# Substitutions in a nanobody against a Rid family hydrolase

The starting design is a 115-residue nanobody (VHH) with no reliable placement on its target, a Rid family detoxifying hydrolase from Bacillales. All structures and binding outcomes here are computed, not measured.

Target: MNVMSSKFAPTAIGPYSQAIEHRGFIFMSGMLPIDPETNQLASLNIQEQTEQVLANIKNFLNDQGLELDQVIKTVMYITSMADFQVVNDIYASYFTTHRPARSCLEVSALPKGALIEIEAVVAKE

Starting nanobody: EVQLVESGGGLVQAGESLRLSCAASGSISNARFVGWYRQPPGKQREGVAAIIGGRLIFYAESVKGRFAISKANAKNTVYLQMNSLRPEDTAVYYCKVRIGYKAYWGQGTQVTVSS

A model of the two together, with the target as the first chain:
Amino acid sequence: MNVMSSKFAPTAIGPYSQAIEHRGFIFMSGMLPIDPETNQLASLNIQEQTEQVLANIKNFLNDQGLELDQVIKTVMYITSMADFQVVNDIYASYFTTHRPARSCLEVSALPKGALIEIEAVVAKE
Amino acid sequence: EVQLVESGGGLVQAGESLRLSCAASGSISNARFVGWYRQPPGKQREGVAAIIGGRLIFYAESVKGRFAISKANAKNTVYLQMNSLRPEDTAVYYCKVRIGYKAYWGQGTQVTVSS
């Protein structure tokens, strides 16, 4: 079991790891729309937050020598289902041909007042 | 390092049009996010229009059908065509571009729409 980290994604600010690798699978913590350079939410709007979350996941994986086409499962947490279509459109621009299994659910709140959070499971092969 | 300079603002009458330009000092062809924001007098900065992933275009509800965002990669320039302007469109307009991990902002251009 290996603890994984990257400076190109939001740092862990509590008792958790950014990701854990075990038996060829990587379990990523929920990625927030935090700009890793400023450590602040990328924006107050859903479009920019969604772009930031997906960029954070991609950049984390690339830093580990992995690609988005190795993601096998995502869970999207959004604070308003009215945002689903916007989120889905931006998500599709990252998962064009390879499409992970996916759940999406509405939650009352996310950390730091975020509008979206995405967690991912990744296969190393 | 990329610098952004907005231009094309000014004073216009309600119902008129303006075209804003945002000239970048470097290539924006690989930008994942290009967008326009505005800050009305005494209010917080708000998103107006964006192009995400080079293809997805989003507008604030208040400007849909009146404003059009575009990007000219050969000129390293982002545009905002603003038609049917209203007094409530009065604001400082800023462009934003994200390349890799960095976001860049322009200094802003004033748009004033008189009734």

Numbering runs sequentially along each chain, not by an antibody scheme. Every substitution is in the nanobody, and each mutant is compared with the parent, the best design so far.

## G53N

Which binds more strongly, the G53N mutant or the parent?

Result: The parent is predicted to. Asparagine replaces a flexible CDR2 glycine, but neither design docks convincingly, so contacts cannot explain the difference.

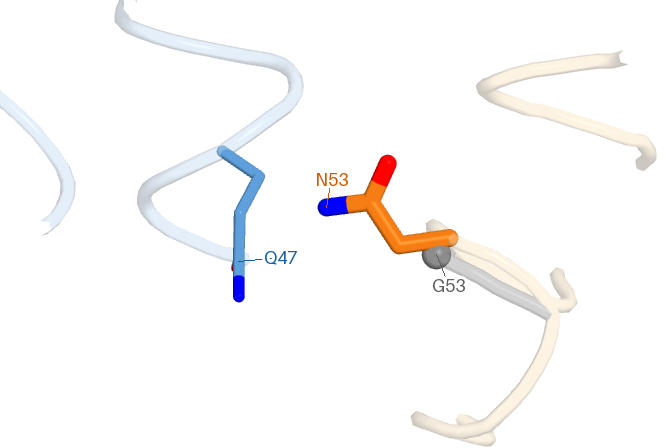
G53N near target Q47, with the old binder overlaid on the new pose (old side chain gray, new orange, target residues blue). Dashes in these pictures mark polar contacts in a single prediction; some don't hold up in repeat predictions, and the text doesn't count them.

## F58L

In which direction does F58L push binding?

Result: Downward, in the prediction. This CDR2 position loses its aromatic ring, but with both poses uncertain, no particular contact can be blamed.

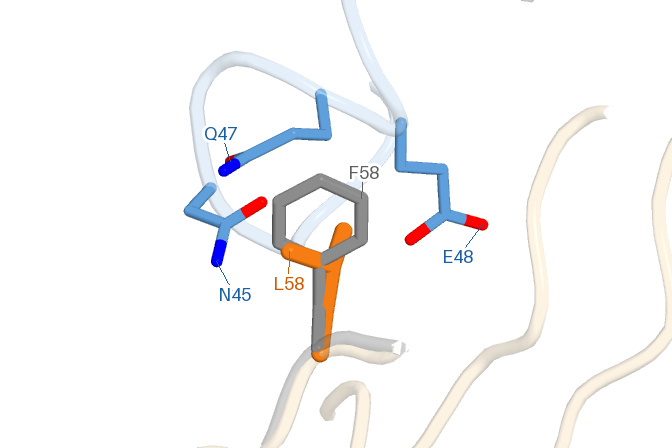
F58L near target N45, Q47 and E48, with the old binder overlaid on the new pose.

## R32S

Does R32S make the nanobody bind any differently?

Result: Yes, it is predicted to bind more strongly. A defined pose emerges, with S32 in CDR1 hydrogen bonding to E51 on a target helix. Arginine might seem the natural partner for glutamate, but its length may keep the loop from settling. R32S becomes the parent.

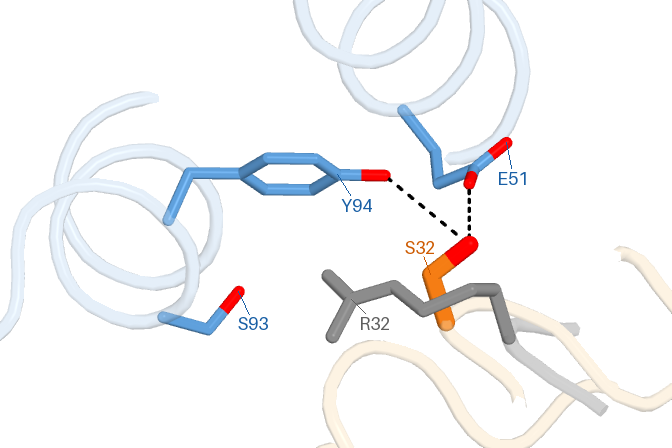
R32S with target E51, S93 and Y94.

## R55M + A103T

Is R55M + A103T an affinity-maturing change?

Result: No, predicted affinity erodes. Position 55 in CDR2 has no stable target contact with either side chain, while T103 in CDR3 merely grazes target E37, which alanine did not. These contacts leave the decline unexplained.

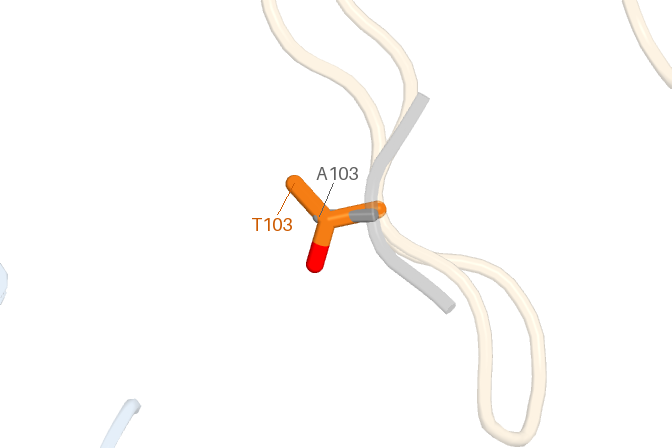
A103T, with no target residue close enough to draw.

## N30G + S32N + Y101P

How does N30G + S32N + Y101P compare with the parent?

Result: It is predicted to underperform. CDR1 position 30 stays off the interface. N32 gives up serine's hydrogen bond and only brushes target E51, K58 and Y94. In CDR3, Y101 rests against target F8, N59, N62 and D63, whereas proline keeps just F8 and N59. Any of the three substitutions could contribute.

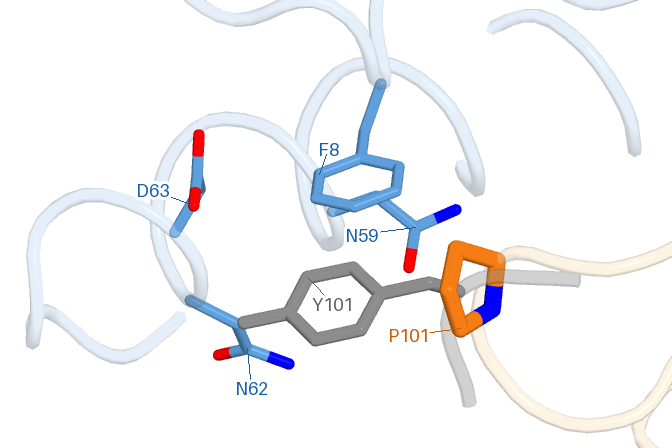
Y101P with target F8, N59, N62 and D63.

## G53N revisited

On the R32S parent, does G53N improve binding, or is it a liability?

Result: Neither; it looks about neutral in the model. Glycine only skims target S93, while asparagine hydrogen bonds to it and lies against Y94. Elsewhere, binder K96 gains a salt bridge to target E48, the G100 backbone bonds to N59, and K102 meets E37, though Y101 loses N62. The added contacts bring no clear benefit, and the parent stays.

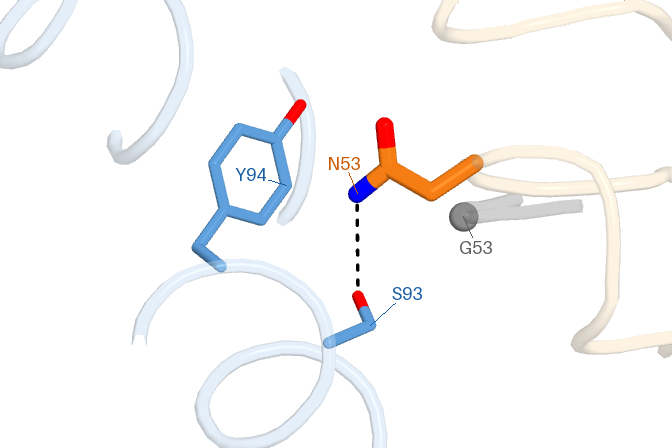
G53N with target S93 and Y94.

## F33K + Y101K

Which binds more strongly, F33K + Y101K or the parent?

Result: The parent, by a wide predicted margin. F33 in CDR1 lies against target E48 and E51, and Y101 covers the patch around F8. With lysines replacing both rings, the pose becomes unreliable, possibly because both packing surfaces change at once.

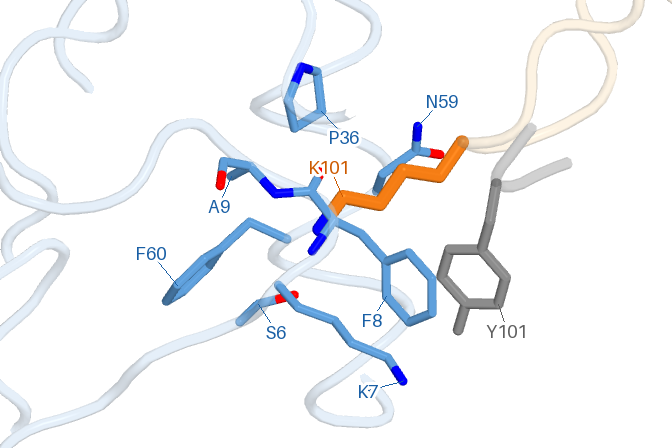
Y101K near target F8, N59 and F60, with the mutant overlaid on the parent's pose.

## S32R + F33Y

Which way does S32R + F33Y move binding?

Result: Predicted binding goes down. The parent's S32 bond to target E51 and F33 packing on E48 and E51 give way to an uncertain pose. Restoring the starting arginine is a plausible cause, though tyrosine's added hydroxyl may also matter.

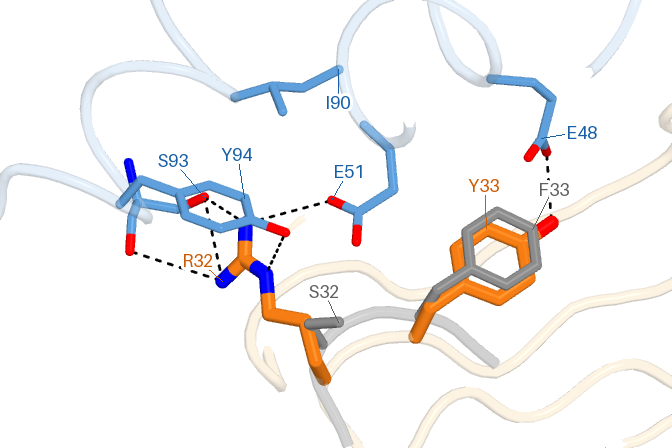
S32R + F33Y with target E48, E51, I90, S93 and Y94.

## L56I + G100Y + Y101M

Does L56I + G100Y + Y101M change how well the nanobody binds?

Result: Yes, modelled binding is far weaker. In the parent, CDR2's L56 packs against target D89 and I90, G100 just reaches N59, and Y101 meets F8 and the N59 region. The mutant has no dependable pose. A ring replacing glycine could crowd CDR3, but that substitution is not isolated.

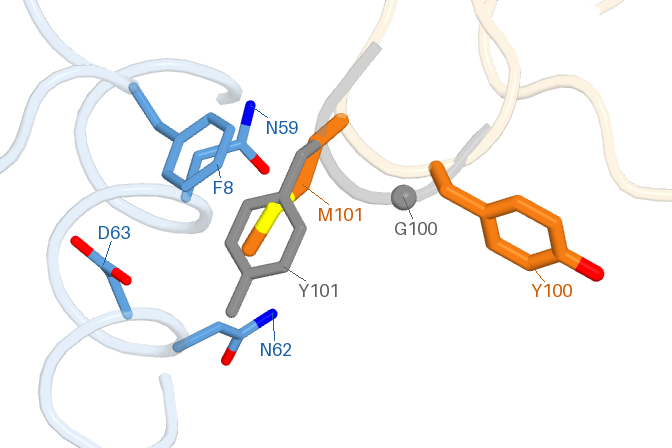
G100Y + Y101M with target F8, N59, N62 and D63.

## S32G + L56W + Y101R

Does S32G + L56W + Y101R mature affinity?

Result: No, predicted affinity falls steeply, and docking becomes uncertain. Glycine removes the hydroxyl that bonds to target E51, tryptophan adds bulk where leucine fits against D89 and I90, and arginine brings charge to the F8 contact. With all three CDRs altered, the cause is unclear.

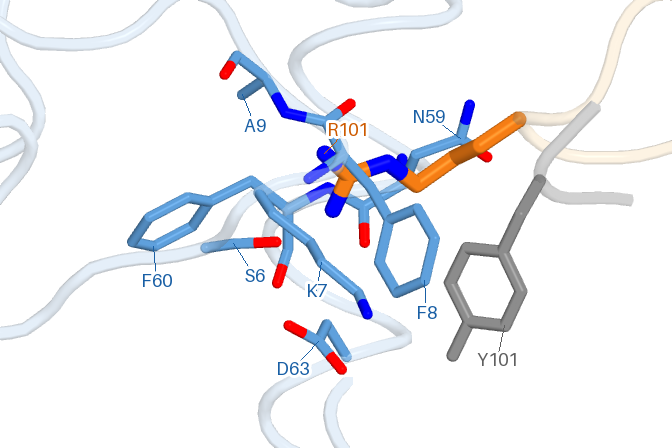
Y101R near target F8, N59 and D63, with the mutant overlaid on the parent's pose.

## F58M + Y101K

How does F58M + Y101K fare against the parent?

Result: It is expected to fall far short. Binder F58 sits against target Q47, V86 and I90, a largely hydrophobic patch suited to a ring. With flexible methionine there and lysine replacing Y101 at the F8 contact, no clear pose remains. Either substitution could be responsible.

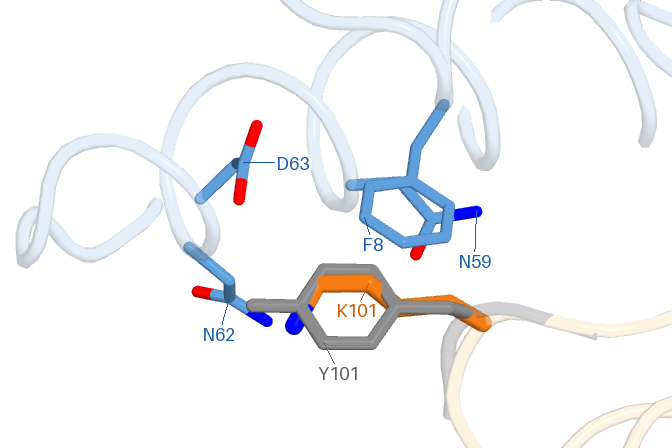
Y101K with target F8, N59, N62 and D63.

## S32G + I52H + R98G

Is S32G + I52H + R98G an improvement or a liability?

Result: It is a severe predicted liability. In the parent, S32 bonds to target E51, and CDR2's I52 packs against Q47, E51 and I90. CDR3's R98 forms a salt bridge with E51, hydrogen bonds to Q52 and leans on A55. The mutant cannot be placed reliably, perhaps because three partners of E51 change together.

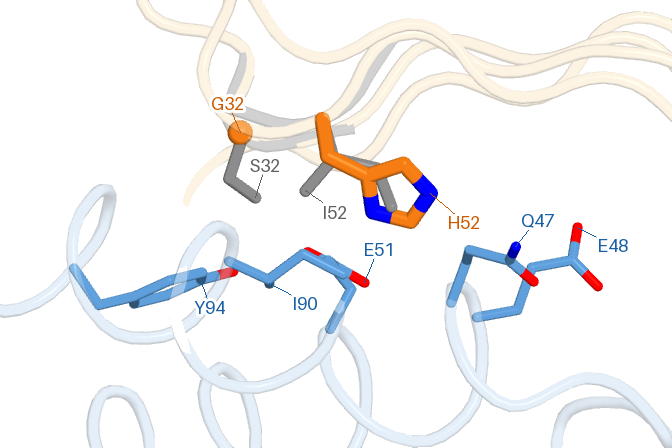
S32G + I52H near target Q47, E51 and I90, with the mutant overlaid on the parent's pose.

## F33K

Which binds more strongly, F33K alone or the parent?

Result: The parent is predicted to be far stronger. Lysine might be expected to pair with target E48 and E51, yet replacing the phenylalanine that packs on them is enough to unsettle the pose. This suggests that a broad ring against the glutamates' carbon chains matters more here than opposite charge.

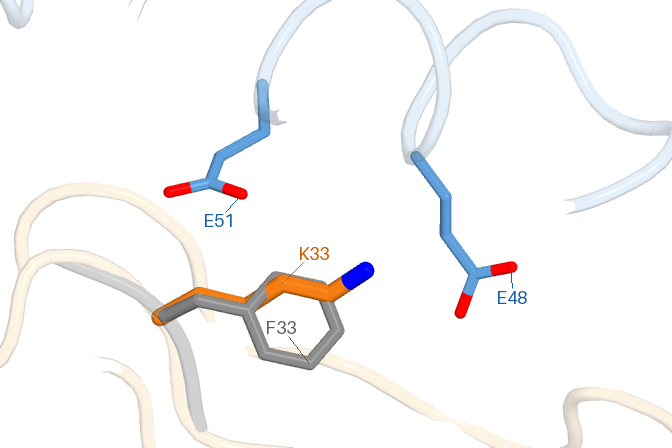
F33K near target E48 and E51, with the mutant overlaid on the parent's pose.

## Y101P

In which direction does Y101P alone push binding?

Result: Predicted binding stays about level. Proline retains target F8 and N59 while releasing N62 and D63, so those last two contacts seem dispensable. The decline with N30G + S32N + Y101P therefore probably involves its CDR1 substitutions. The parent is unchanged.

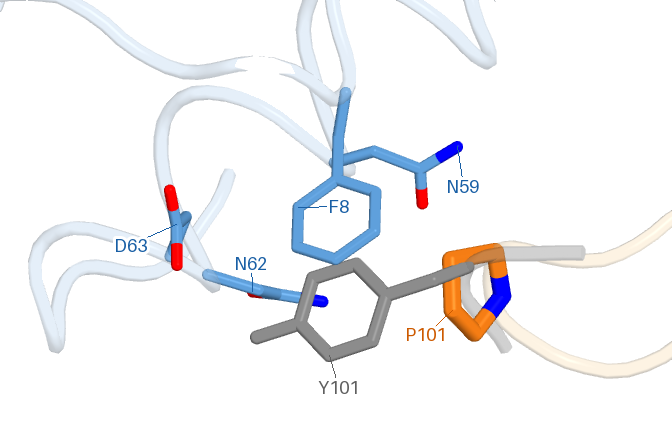
Y101P with target F8, N59, N62 and D63.

## G53N + Y101P

Does G53N + Y101P bind any differently from the parent?

Result: Yes, more strongly, by prediction. N53 turns glycine's faint touch on target S93 into a hydrogen bond and packs against S93 and Y94. P101 keeps F8 and N59 from tyrosine's wider footprint. Each substitution alone is about neutral on this parent, so they appear to cooperate, perhaps because a compact, stiffer CDR3 suits the fit that N53 favors. Both join R32S in the new parent.

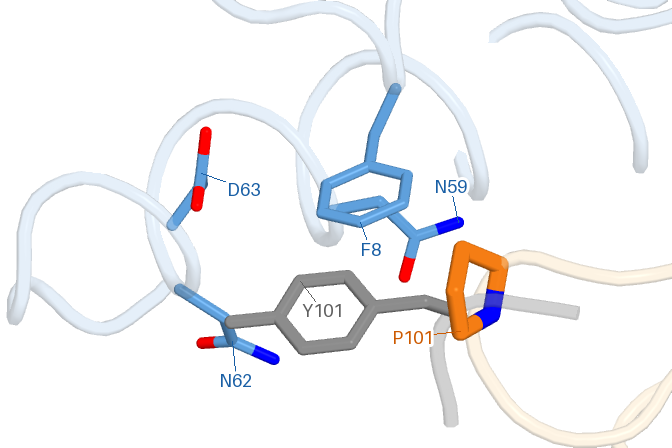
Y101P in the double mutant, with target F8, N59, N62 and D63.

## F33W + R55M + A103T

Is F33W + R55M + A103T affinity-maturing?

Result: Yes, predicted affinity rises greatly. Tryptophan keeps phenylalanine's contacts with target E48 and E51 and extends to Q47. M55 packs against S93, which arginine only grazes. Position 103, previously without a steady contact, now makes a backbone hydrogen bond to E37.

R55M + A103T was unfavorable earlier, making the larger ring a tempting explanation. However, the parent has since changed and F33W is never tested alone, so the credit belongs to the set. All three carry forward.

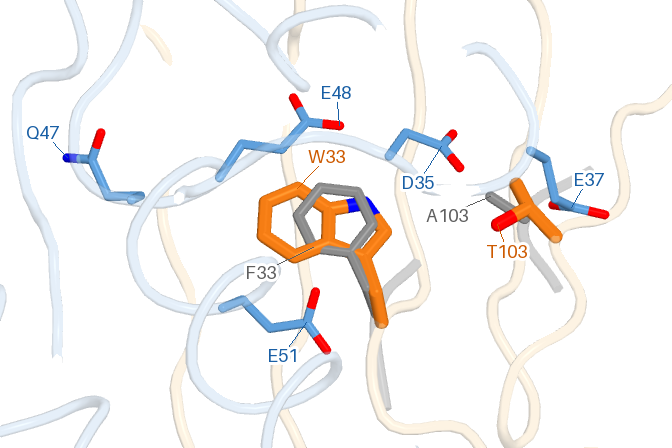
F33W + A103T with target E37, Q47, E48 and E51.

## G100N + P101G

How does G100N + P101G measure up to the parent?

Result: It is predicted to do far worse. G100's backbone hydrogen bond to target N59 and P101's packing on F8 and N59 dwindle to glancing contacts with N59. Binder T103 also loses its bond to E37. Moving the glycine and removing proline's constraint probably reshapes the CDR3 tip.

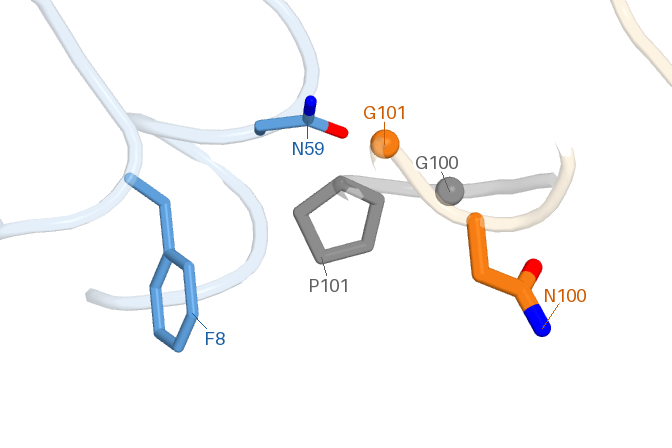
G100N + P101G with target F8 and N59.

## What this target wants from a binder

The best design is R32S + F33W + G53N + R55M + Y101P + A103T. It has a confidently modelled interface and is predicted to bind far better than the start.

Final nanobody: EVQLVESGGGLVQAGESLRLSCAASGSISNASWVGWYRQPPGKQREGVAAIINGMLIFYAESVKGRFAISKANAKNTVYLQMNSLRPEDTAVYYCKVRIGPKTYWGQGTQVTVSS

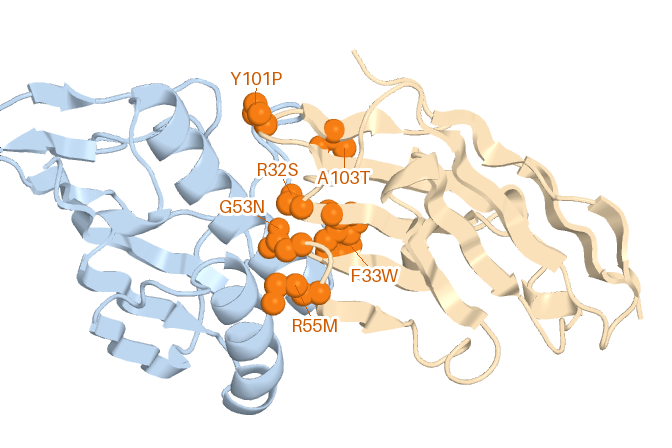
The final complex, with the target pale blue, the binder pale orange and side chains that differ from the start as orange spheres.

Around the target's helical E48 and E51, the predictions favor a small hydrogen-bonding serine at binder position 32 and a broad aromatic ring at 33. Binder K96 and R98 supply salt bridges, and framework Y37 hydrogen bonds to E48, though none of these three is tested alone.

On the helical surface from target V86 to Y94, the favored design places hydrophobic I52, L56 and F58 against I90, with M55 packing on S93 and N53 hydrogen bonding to it. In CDR3, the predictions favor G100 and P101 against target N59 and F8, while K102 and the T103 backbone engage loop residue E37.

The predictions argue against arginine at 32, lysine at 33 and replacing the G100–P101 pair. Every mutant with a positive charge at 101 also fares badly, although each carries other substitutions. Opposite charge alone does not appear to satisfy this acidic surface, and substitutions that look neutral separately can be favored together.